User: The target is an endoribonuclease L-PSP family protein from Asticcacaulis biprosthecium.

Target sequence: MLFVSGQVPQEGDVIPPDYEGQYRLAWKNVERQLHAAGMSFDNLVKATIYLSDRSLIAQSKGLRASILGERTPAITIVIVGIYDERWLLEIEAVAAA

Starting antibody Fv, with heavy (HC) and light (LC) chains each numbered sequentially: VH: EVQLQESGPSLVKPSQTLSLTCSVTGDSVTNGNWNWIRKFPGNKLEYMGYILHRGVEVYNPSLKSRISITRDTSKNQYYLQLNSVTTEDTATYYCARLSGWSGMSYWGQGTTLTVSS VL: DVLMTQTPLSLPVSLGDQASISCRSSQSVVFVDGNSMLEWYLQKPGQSPKLLIYKASNRASGVPDRFSGSGSGTDFTLKISRVEAEDLGVYYCFQYLYDPFTFGAGTKLELK

Here is the predicted structure of the unmutated complex.
Amino acid sequence: MLFVSGQVPQEGDVIPPDYEGQYRLAWKNVERQLHAAGMSFDNLVKATIYLSDRSLIAQSKGLRASILGERTPAITIVIVGIYDERWLLEIEAVAAA
Amino acid sequence: EVQLQESGPSLVKPSQTLSLTCSVTGDSVTNGNWNWIRKFPGNKLEYMGYILHRGVEVYNPSLKSRISITRDTSKNQYYLQLNSVTTEDTATYYCARLSGWSGMSYWGQGTTLTVSS
Amino acid sequence: DVLMTQTPLSLPVSLGDQASISCRSSQSVVFVDGNSMLEWYLQKPGQSPKLLIYKASNRASGVPDRFSGSGSGTDFTLKISRVEAEDLGVYYCFQYLYDPFTFGAGTKLELK
Repeated sequence: MLFVSGQVPQEGDVIPPDYEGQYRLAWKNVERQLHAAGMSFDNLVKATIYLSDRSLIAQSKGLRASILGERTPAITIVIVGIYDERWLLEIEAVAAA
Repeated sequence: EVQLQESGPSLVKPSQTLSLTCSVTGDSVTNGNWNWIRKFPGNKLEYMGYILHRGVEVYNPSLKSRISITRDTSKNQYYLQLNSVTTEDTATYYCARLSGWSGMSYWGQGTTLTVSS
Repeated sequence: DVLMTQTPLSLPVSLGDQASISCRSSQSVVFVDGNSMLEWYLQKPGQSPKLLIYKASNRASGVPDRFSGSGSGTDFTLKISRVEAEDLGVYYCFQYLYDPFTFGAGTKLELK
């Protein structure tokens, strides 16, 4: 069982300037953690998506499906303050092989 | 449709503060990434900075000591302040909305500001 | 800062000519999804910049198909297959991956 600590929408000095870019980068960082453990999104059983603001819910339409396809992990979405104010989301996950 | 319009003075004296307003309709300034860009005589464009939906500002480092970008959500406006201007700050100033990976599709008409003693 | 070098700076043409404008970035502008975060803008006198191409090769809505963008990484090209009078103005490339976001110096497309 793999516990993926919160993945942030940043790579080096790059923080995408809008929500879609940050969403894709945060999920890419989750995918990188899975790959480092010999897993993929096929092994994803749970994710918690932390959003910095409620207005971002509407902007999420279609993005999850574009990344996860028909996979159906358990998803929780919570509106919270996030450590860096530039980060619009953070994703933690659990995977199993 | 999102629309942006710049307003402010057309002339400012050196050492003073330049202040511009961008009025936004068709979306809230709390949504997305709201930018200032300027075009110098000679057609050089410079990206100045932006304000995020939570009011976090990101500035071009070359301007960081002099620039401030703020907003008023009740008026649906955002603002540019540039301190200690010189004649080199003479430019046409644009406000624009960055649509992320789709670029800046919404721009104001631009407002020309001259710094002259 | 990422330096964006455009060539040529001035491009005289006749109407109906093919035109080609080059943009080179000082470092790769490829994002994690494989897209190059490179845009092309046209600015006509007295107007605001207009987005033509995003992600190096995608035409923005309403942009005629005589405009095409190509390239990846550091080397990019904008082509106009048959120049029309409405295409005259200054073309800019723009990178939006690394802060500060940066423009090229512009290429003026003008009649001979």

Reply: Every structure and every change in binding described here is a prediction, not a measurement.

User: What does LC L97G do?

Reply: LC L97, in CDR-L3, rests against target V14. The swap is predicted to destabilize the complex greatly, and no reliable pose emerges. Glycine removes the nonpolar side chain and frees the backbone, either of which could unsettle the loop.

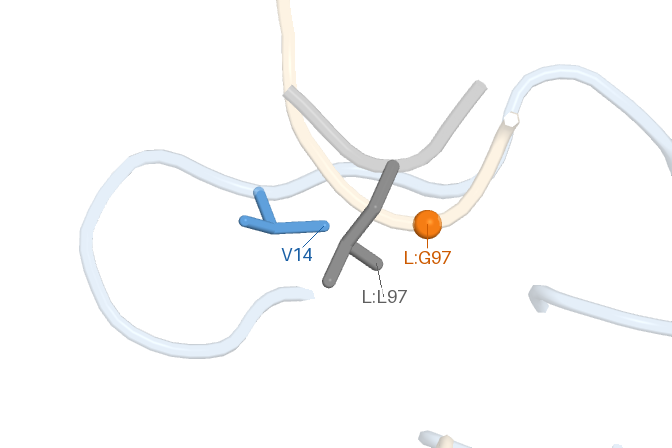
LC L97G beside target V14, with the old side chain gray, the new one orange and target residues blue. Throughout, dashed lines are the polar contacts of just the one model drawn; a bond that most other predictions lack is treated as absent in the text.

User: What about LC F31Y on the starting sequence?

Reply: LC F31, in CDR-L1, lies against target P16 and L25. Predicted affinity falls sharply. The variant cannot be placed with confidence, but tyrosine adds only a hydroxyl, so this nonpolar patch may lack room or a partner for it.

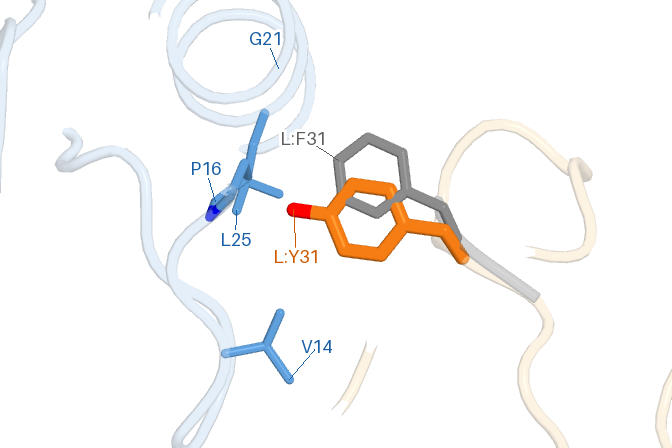
LC F31Y with target V14, P16, G21 and L25.

User: And HC L98I/W101Y with LC L97E?

Reply: In CDR-H3, HC L98 touches target P17 and HC W101 meets target E20 and G21, while LC L97 contacts target V14. The combination is expected to reduce affinity severely and leaves the pose uncertain. A charge beside target V14 could be costly, though no single swap can be blamed.

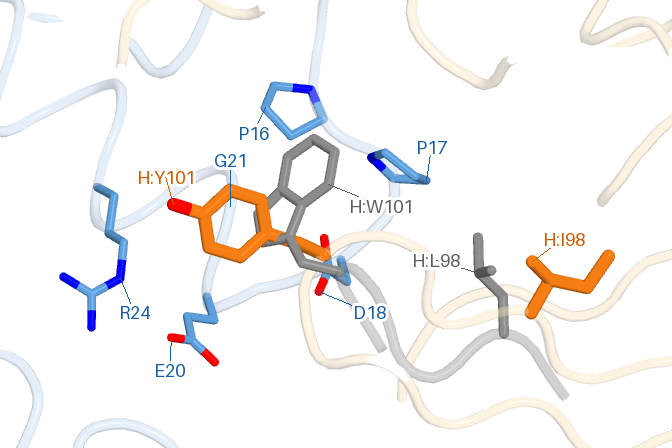
HC L98I/W101Y near target P17, E20 and G21.

User: How does LC Y98R fare?

Reply: LC Y98, in CDR-L3, leans on target V14. This swap is predicted to stabilize the complex, and the variant becomes the parent sequence. Arginine keeps that contact and adds a salt bridge to target D13, while LC D99 gains one to target R86. A long side chain with a positive tip probably suits these adjacent nonpolar and acidic residues.

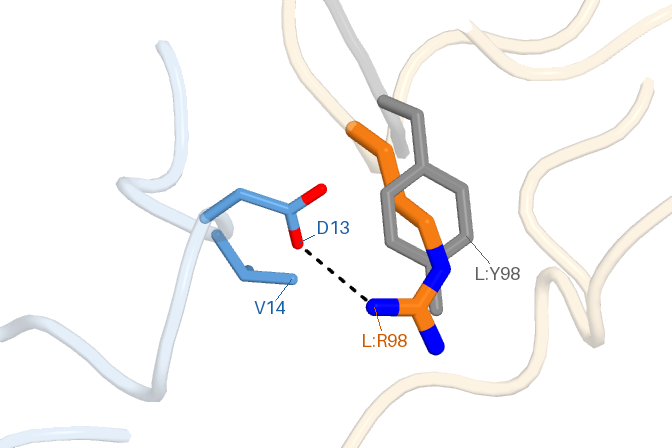
LC Y98R with target D13 and V14.

User: What happens with HC V58L/G100L and LC F31L?

Reply: HC V58 contacts target R86, HC G100 grazes target D18, and LC F31 covers target P16, G21 and L25. Predicted affinity falls, so the parent sequence stays. HC L100 reaches target P17 and D18, and LC V32 adds target E11 and R32. However, HC L58 loses steady contact, LC L31 keeps only target L25, and the LC D99 salt bridge disappears. These losses may outweigh the gains.

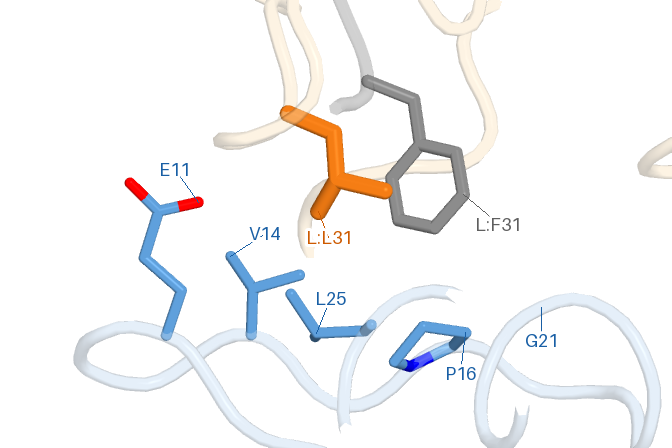
LC F31L near target P16, G21 and L25.

User: What about HC R54H with LC F31I/R98H?

Reply: HC R54, in CDR-H2, touches target S52, LC F31 sits on the patch around target L25, and LC R98 pairs with target D13. The variant is predicted to destabilize the complex strongly and has no dependable pose. Mostly neutral histidine would replace a salt-bridging arginine poorly, and isoleucine lacks phenylalanine's flat face, but their effects cannot be separated.

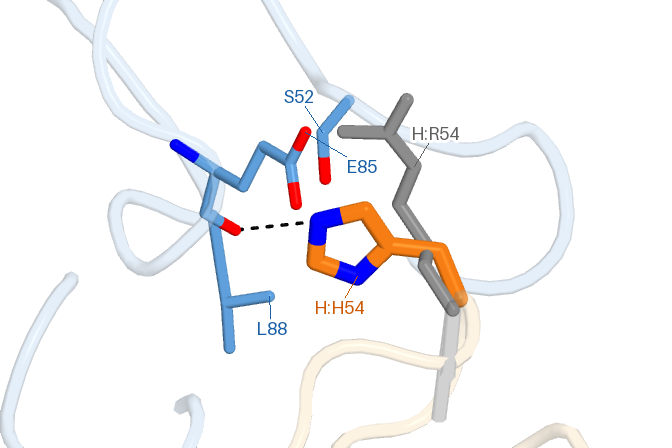
HC R54H with target S52, E85 and L88.

User: What does HC S102K do?

Reply: HC S102, in CDR-H3, has no lasting contact with the target. Predicted affinity is essentially unchanged, and the swap is not kept. Lysine finds no partner either. The salt bridge between LC D99 and target R86 is lost, which suggests that it contributes little.

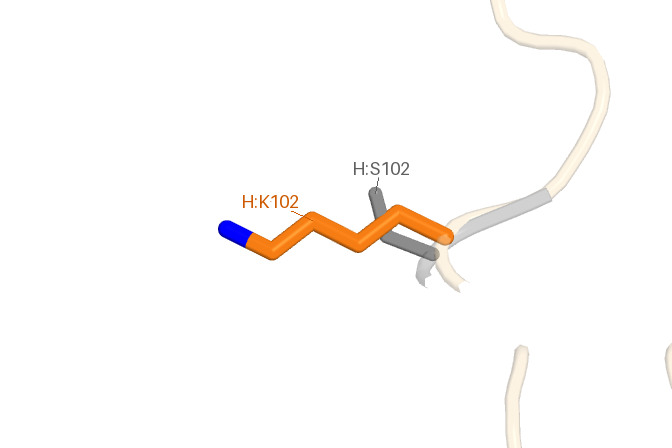
HC S102K, with no target residue close enough to be drawn.

User: And HC Y50W?

Reply: HC Y50, in CDR-H2, only brushes target P17 and R86. The swap is expected to reduce affinity. Both the tryptophan and LC Y96 now lie against target P17, and the LC D99 salt bridge is lost. That loss seems harmless with HC S102K, so the contacts do not readily explain this outcome.

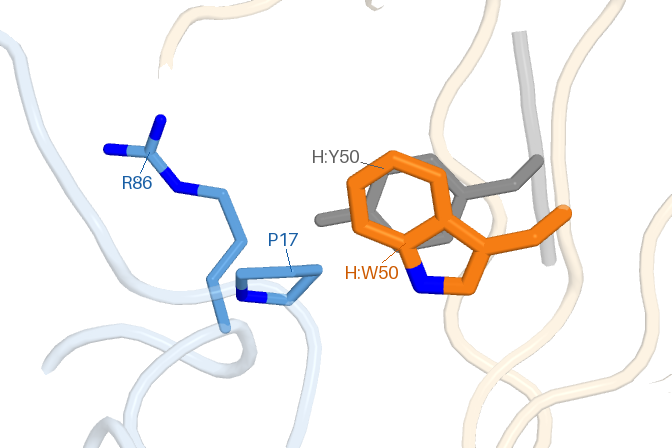
HC Y50W with target P17 and R86.

User: How does LC R98L compare with the parent sequence?

Reply: LC R98 lies along target D13 and V14, forming a salt bridge with the aspartate. With leucine, predicted affinity falls. It merely grazes target V14, and the salt bridges from both LC R98 and LC D99 are gone. Arginine's reach and charge appear to offer something that a shorter nonpolar side chain cannot.

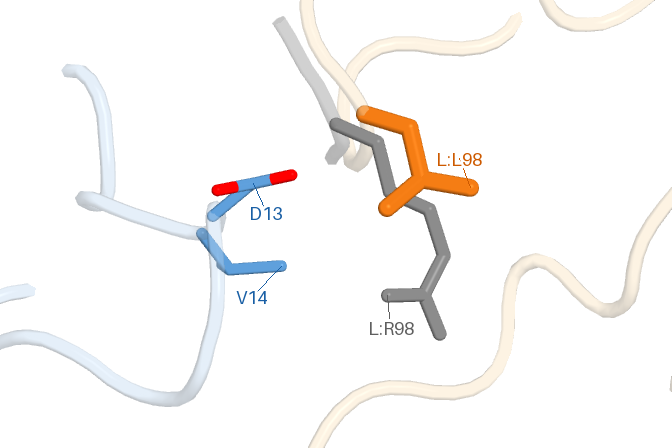
LC R98L with target D13 and V14.

User: What comes of LC F31W/V32I/L97D?

Reply: LC F31 contacts target P16, G21 and L25, LC V32 meets target L25 and K28, and LC L97 touches target V14. Predicted affinity falls steeply, with no trustworthy pose. Larger side chains may crowd CDR-L1 against the target helix, and aspartate may suit target V14 poorly, though neither idea is tested alone.

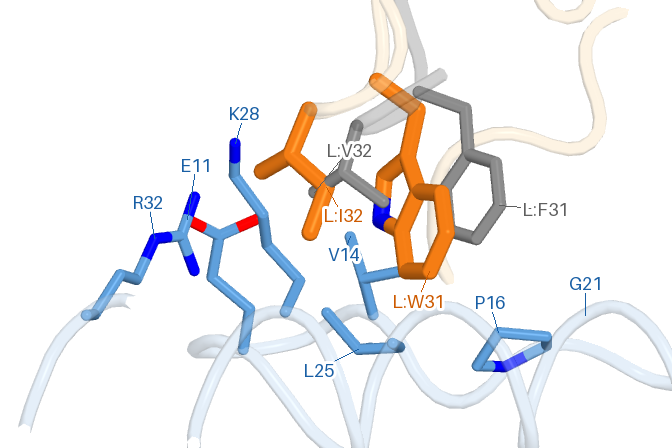
LC F31W/V32I laid onto the parent sequence's pose, near target P16, G21, L25 and K28.

User: What about HC N33M?

Reply: HC N33, in CDR-H1, hydrogen-bonds to the backbone of target P17. The swap is predicted to destabilize the complex severely. Its new contacts are uncertain, but methionine's side chain cannot donate a hydrogen bond, so the short amide is probably an important anchor.

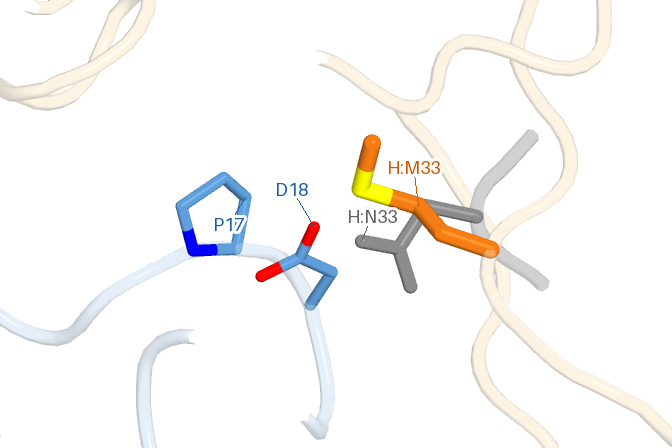
HC N33M with target P17 and D18.

User: And HC R54K?

Reply: HC R54 rests against target S52. Predicted affinity holds about level, so the parent sequence keeps arginine. Lysine hydrogen-bonds to the backbone of target S52 and touches target D53, while LC Y96 gains contact with target P17. Either long, positive side chain seems to fit here.

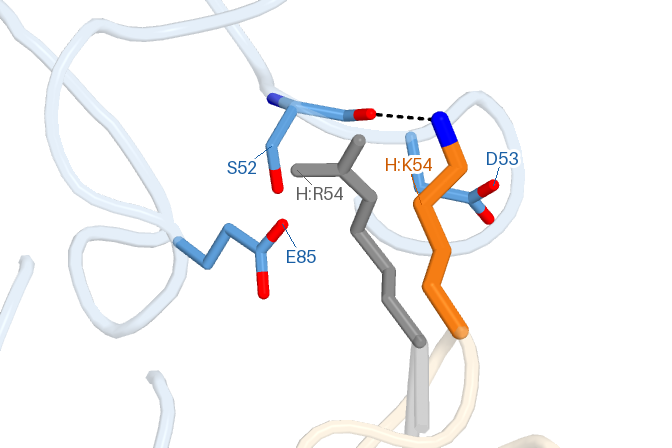
HC R54K with target S52, D53 and E85.

User: How does LC V32A fare?

Reply: LC V32, in CDR-L1, sits against target L25 and K28. The swap is expected to enhance affinity, and it joins LC Y98R in the parent sequence. Alanine retains only target K28, while LC Y96 settles against target P17. The Fv may seat a little differently, but that new contact also appears in variants that bring no gain, so the cause is unclear.

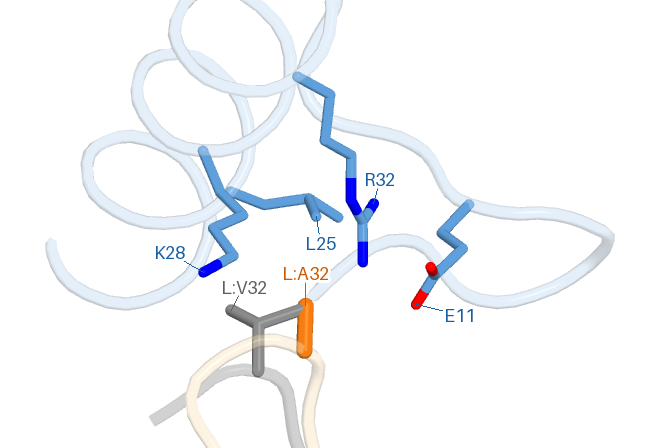
LC V32A with target E11, L25, K28 and R32.

User: What happens with HC G32L and LC A32R/R98L?

Reply: In this parent sequence, HC G32 in CDR-H1 skims target Q59, LC A32 contacts target K28, and LC R98 only brushes target V14. Together the swaps are expected to reduce affinity greatly, and no clear pose results. LC R32 could be repelled by target K28 and R32, and LC R98L is unfavorable alone in the previous parent sequence, but each swap's share is unknown.

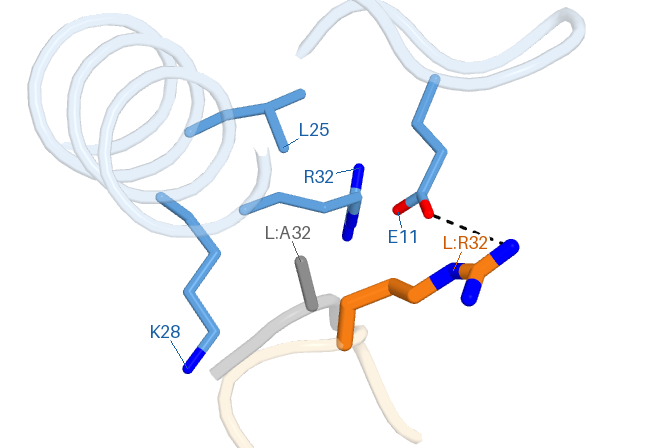
LC A32R with target E11, L25, K28 and R32.

User: What does LC Y96V do?

Reply: LC Y96, in CDR-L3, lies against target P17. This variant is predicted to destabilize the complex. Valine scarcely reaches the proline, which HC L98 now contacts, and HC W101 loses target R24. Aromatic rings pair well with proline, so losing the ring may matter, at least in this parent sequence.

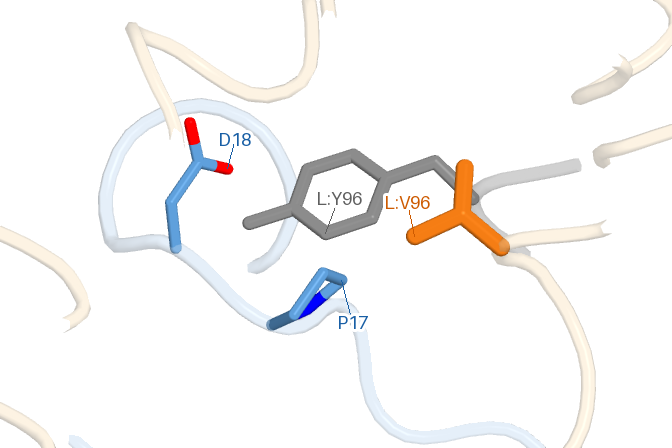
LC Y96V with target P17 and D18.

User: And HC H53F?

Reply: HC H53, in CDR-H2, touches target D53, L56 and L88. Predicted affinity falls, leaving the parent sequence as it is. Phenylalanine touches the same residues, so the contacts offer no explanation.

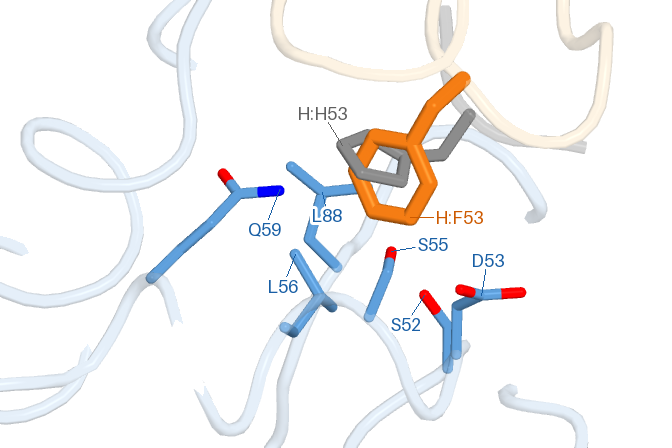
HC H53F near target D53, L56 and L88.

User: What about HC H53F with LC A32V/Y96V?

Reply: HC H53 meets target D53, L56 and L88, LC A32 touches target K28, and LC Y96 rests on target P17. Predicted affinity rises sharply, and this variant becomes the parent sequence. HC F53 contacts just the leucines, LC V32 regains target L25, and LC V96 makes no steady contact. HC R54 gains a hydrogen bond to the backbone of target E85, HC L98 meets target P17, and HC W101 trades target E20 and R24 for P16.

Taken singly, HC H53F and LC Y96V are unfavorable, and LC A32V undoes a favorable swap. The swaps therefore seem to depend on one another, perhaps by letting the loops settle differently on the target.

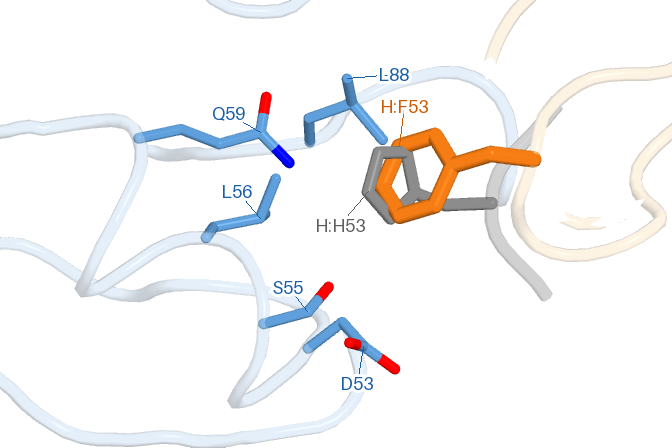
HC H53F in the combined variant, near target D53, L56 and L88.

User: Which design is best overall?

Reply: It is that combined variant, which is expected to enhance affinity greatly over the start and has a confidently modelled interface. It carries HC H53F and LC Y96V/Y98R, with LC position 32 back at its original valine.

Its sequence is: VH: EVQLQESGPSLVKPSQTLSLTCSVTGDSVTNGNWNWIRKFPGNKLEYMGYILFRGVEVYNPSLKSRISITRDTSKNQYYLQLNSVTTEDTATYYCARLSGWSGMSYWGQGTTLTVSS VL: DVLMTQTPLSLPVSLGDQASISCRSSQSVVFVDGNSMLEWYLQKPGQSPKLLIYKASNRASGVPDRFSGSGSGTDFTLKISRVEAEDLGVYYCFQVLRDPFTFGAGTKLELK

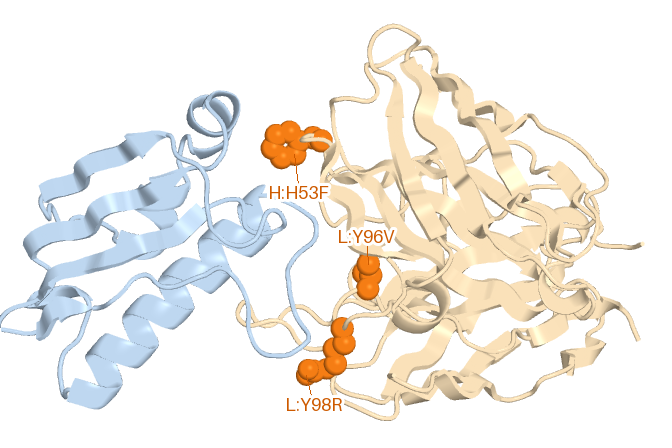
The whole final complex, with the target pale blue, the binder pale orange and side chains that differ from the start as orange spheres.

User: What does this target want from a binder?

Reply: The predictions favor nonpolar cover for the target loop from V14 to P17, supplied by HC Y50, L98 and W101 and by LC F31, L97 and F101. Phenylalanine is preferred at LC 31, where it also reaches target G21 and L25. Polar partners for that loop are favored too: a short amide at HC 33 for the backbone of target P17, and arginine at LC 98 for target D13.

Beside target S52, D53 and E85, HC 54 accepts arginine or lysine. Beside target L25 and K28, the favored residues at LC 32 are small and nonpolar. Phenylalanine at HC 53, against target L56 and L88, is favored only in combination with valines at LC 32 and 96.

The predictions argue against tyrosine at LC 31, glycine at LC 97, leucine at LC 98, methionine at HC 33 and tryptophan at HC 50. Acidic residues at LC 97 and arginine at LC 32 also look risky, though they appear only alongside other swaps. Added contacts do not reliably raise predicted affinity, and a swap that is disfavored alone can still belong to a favored combination.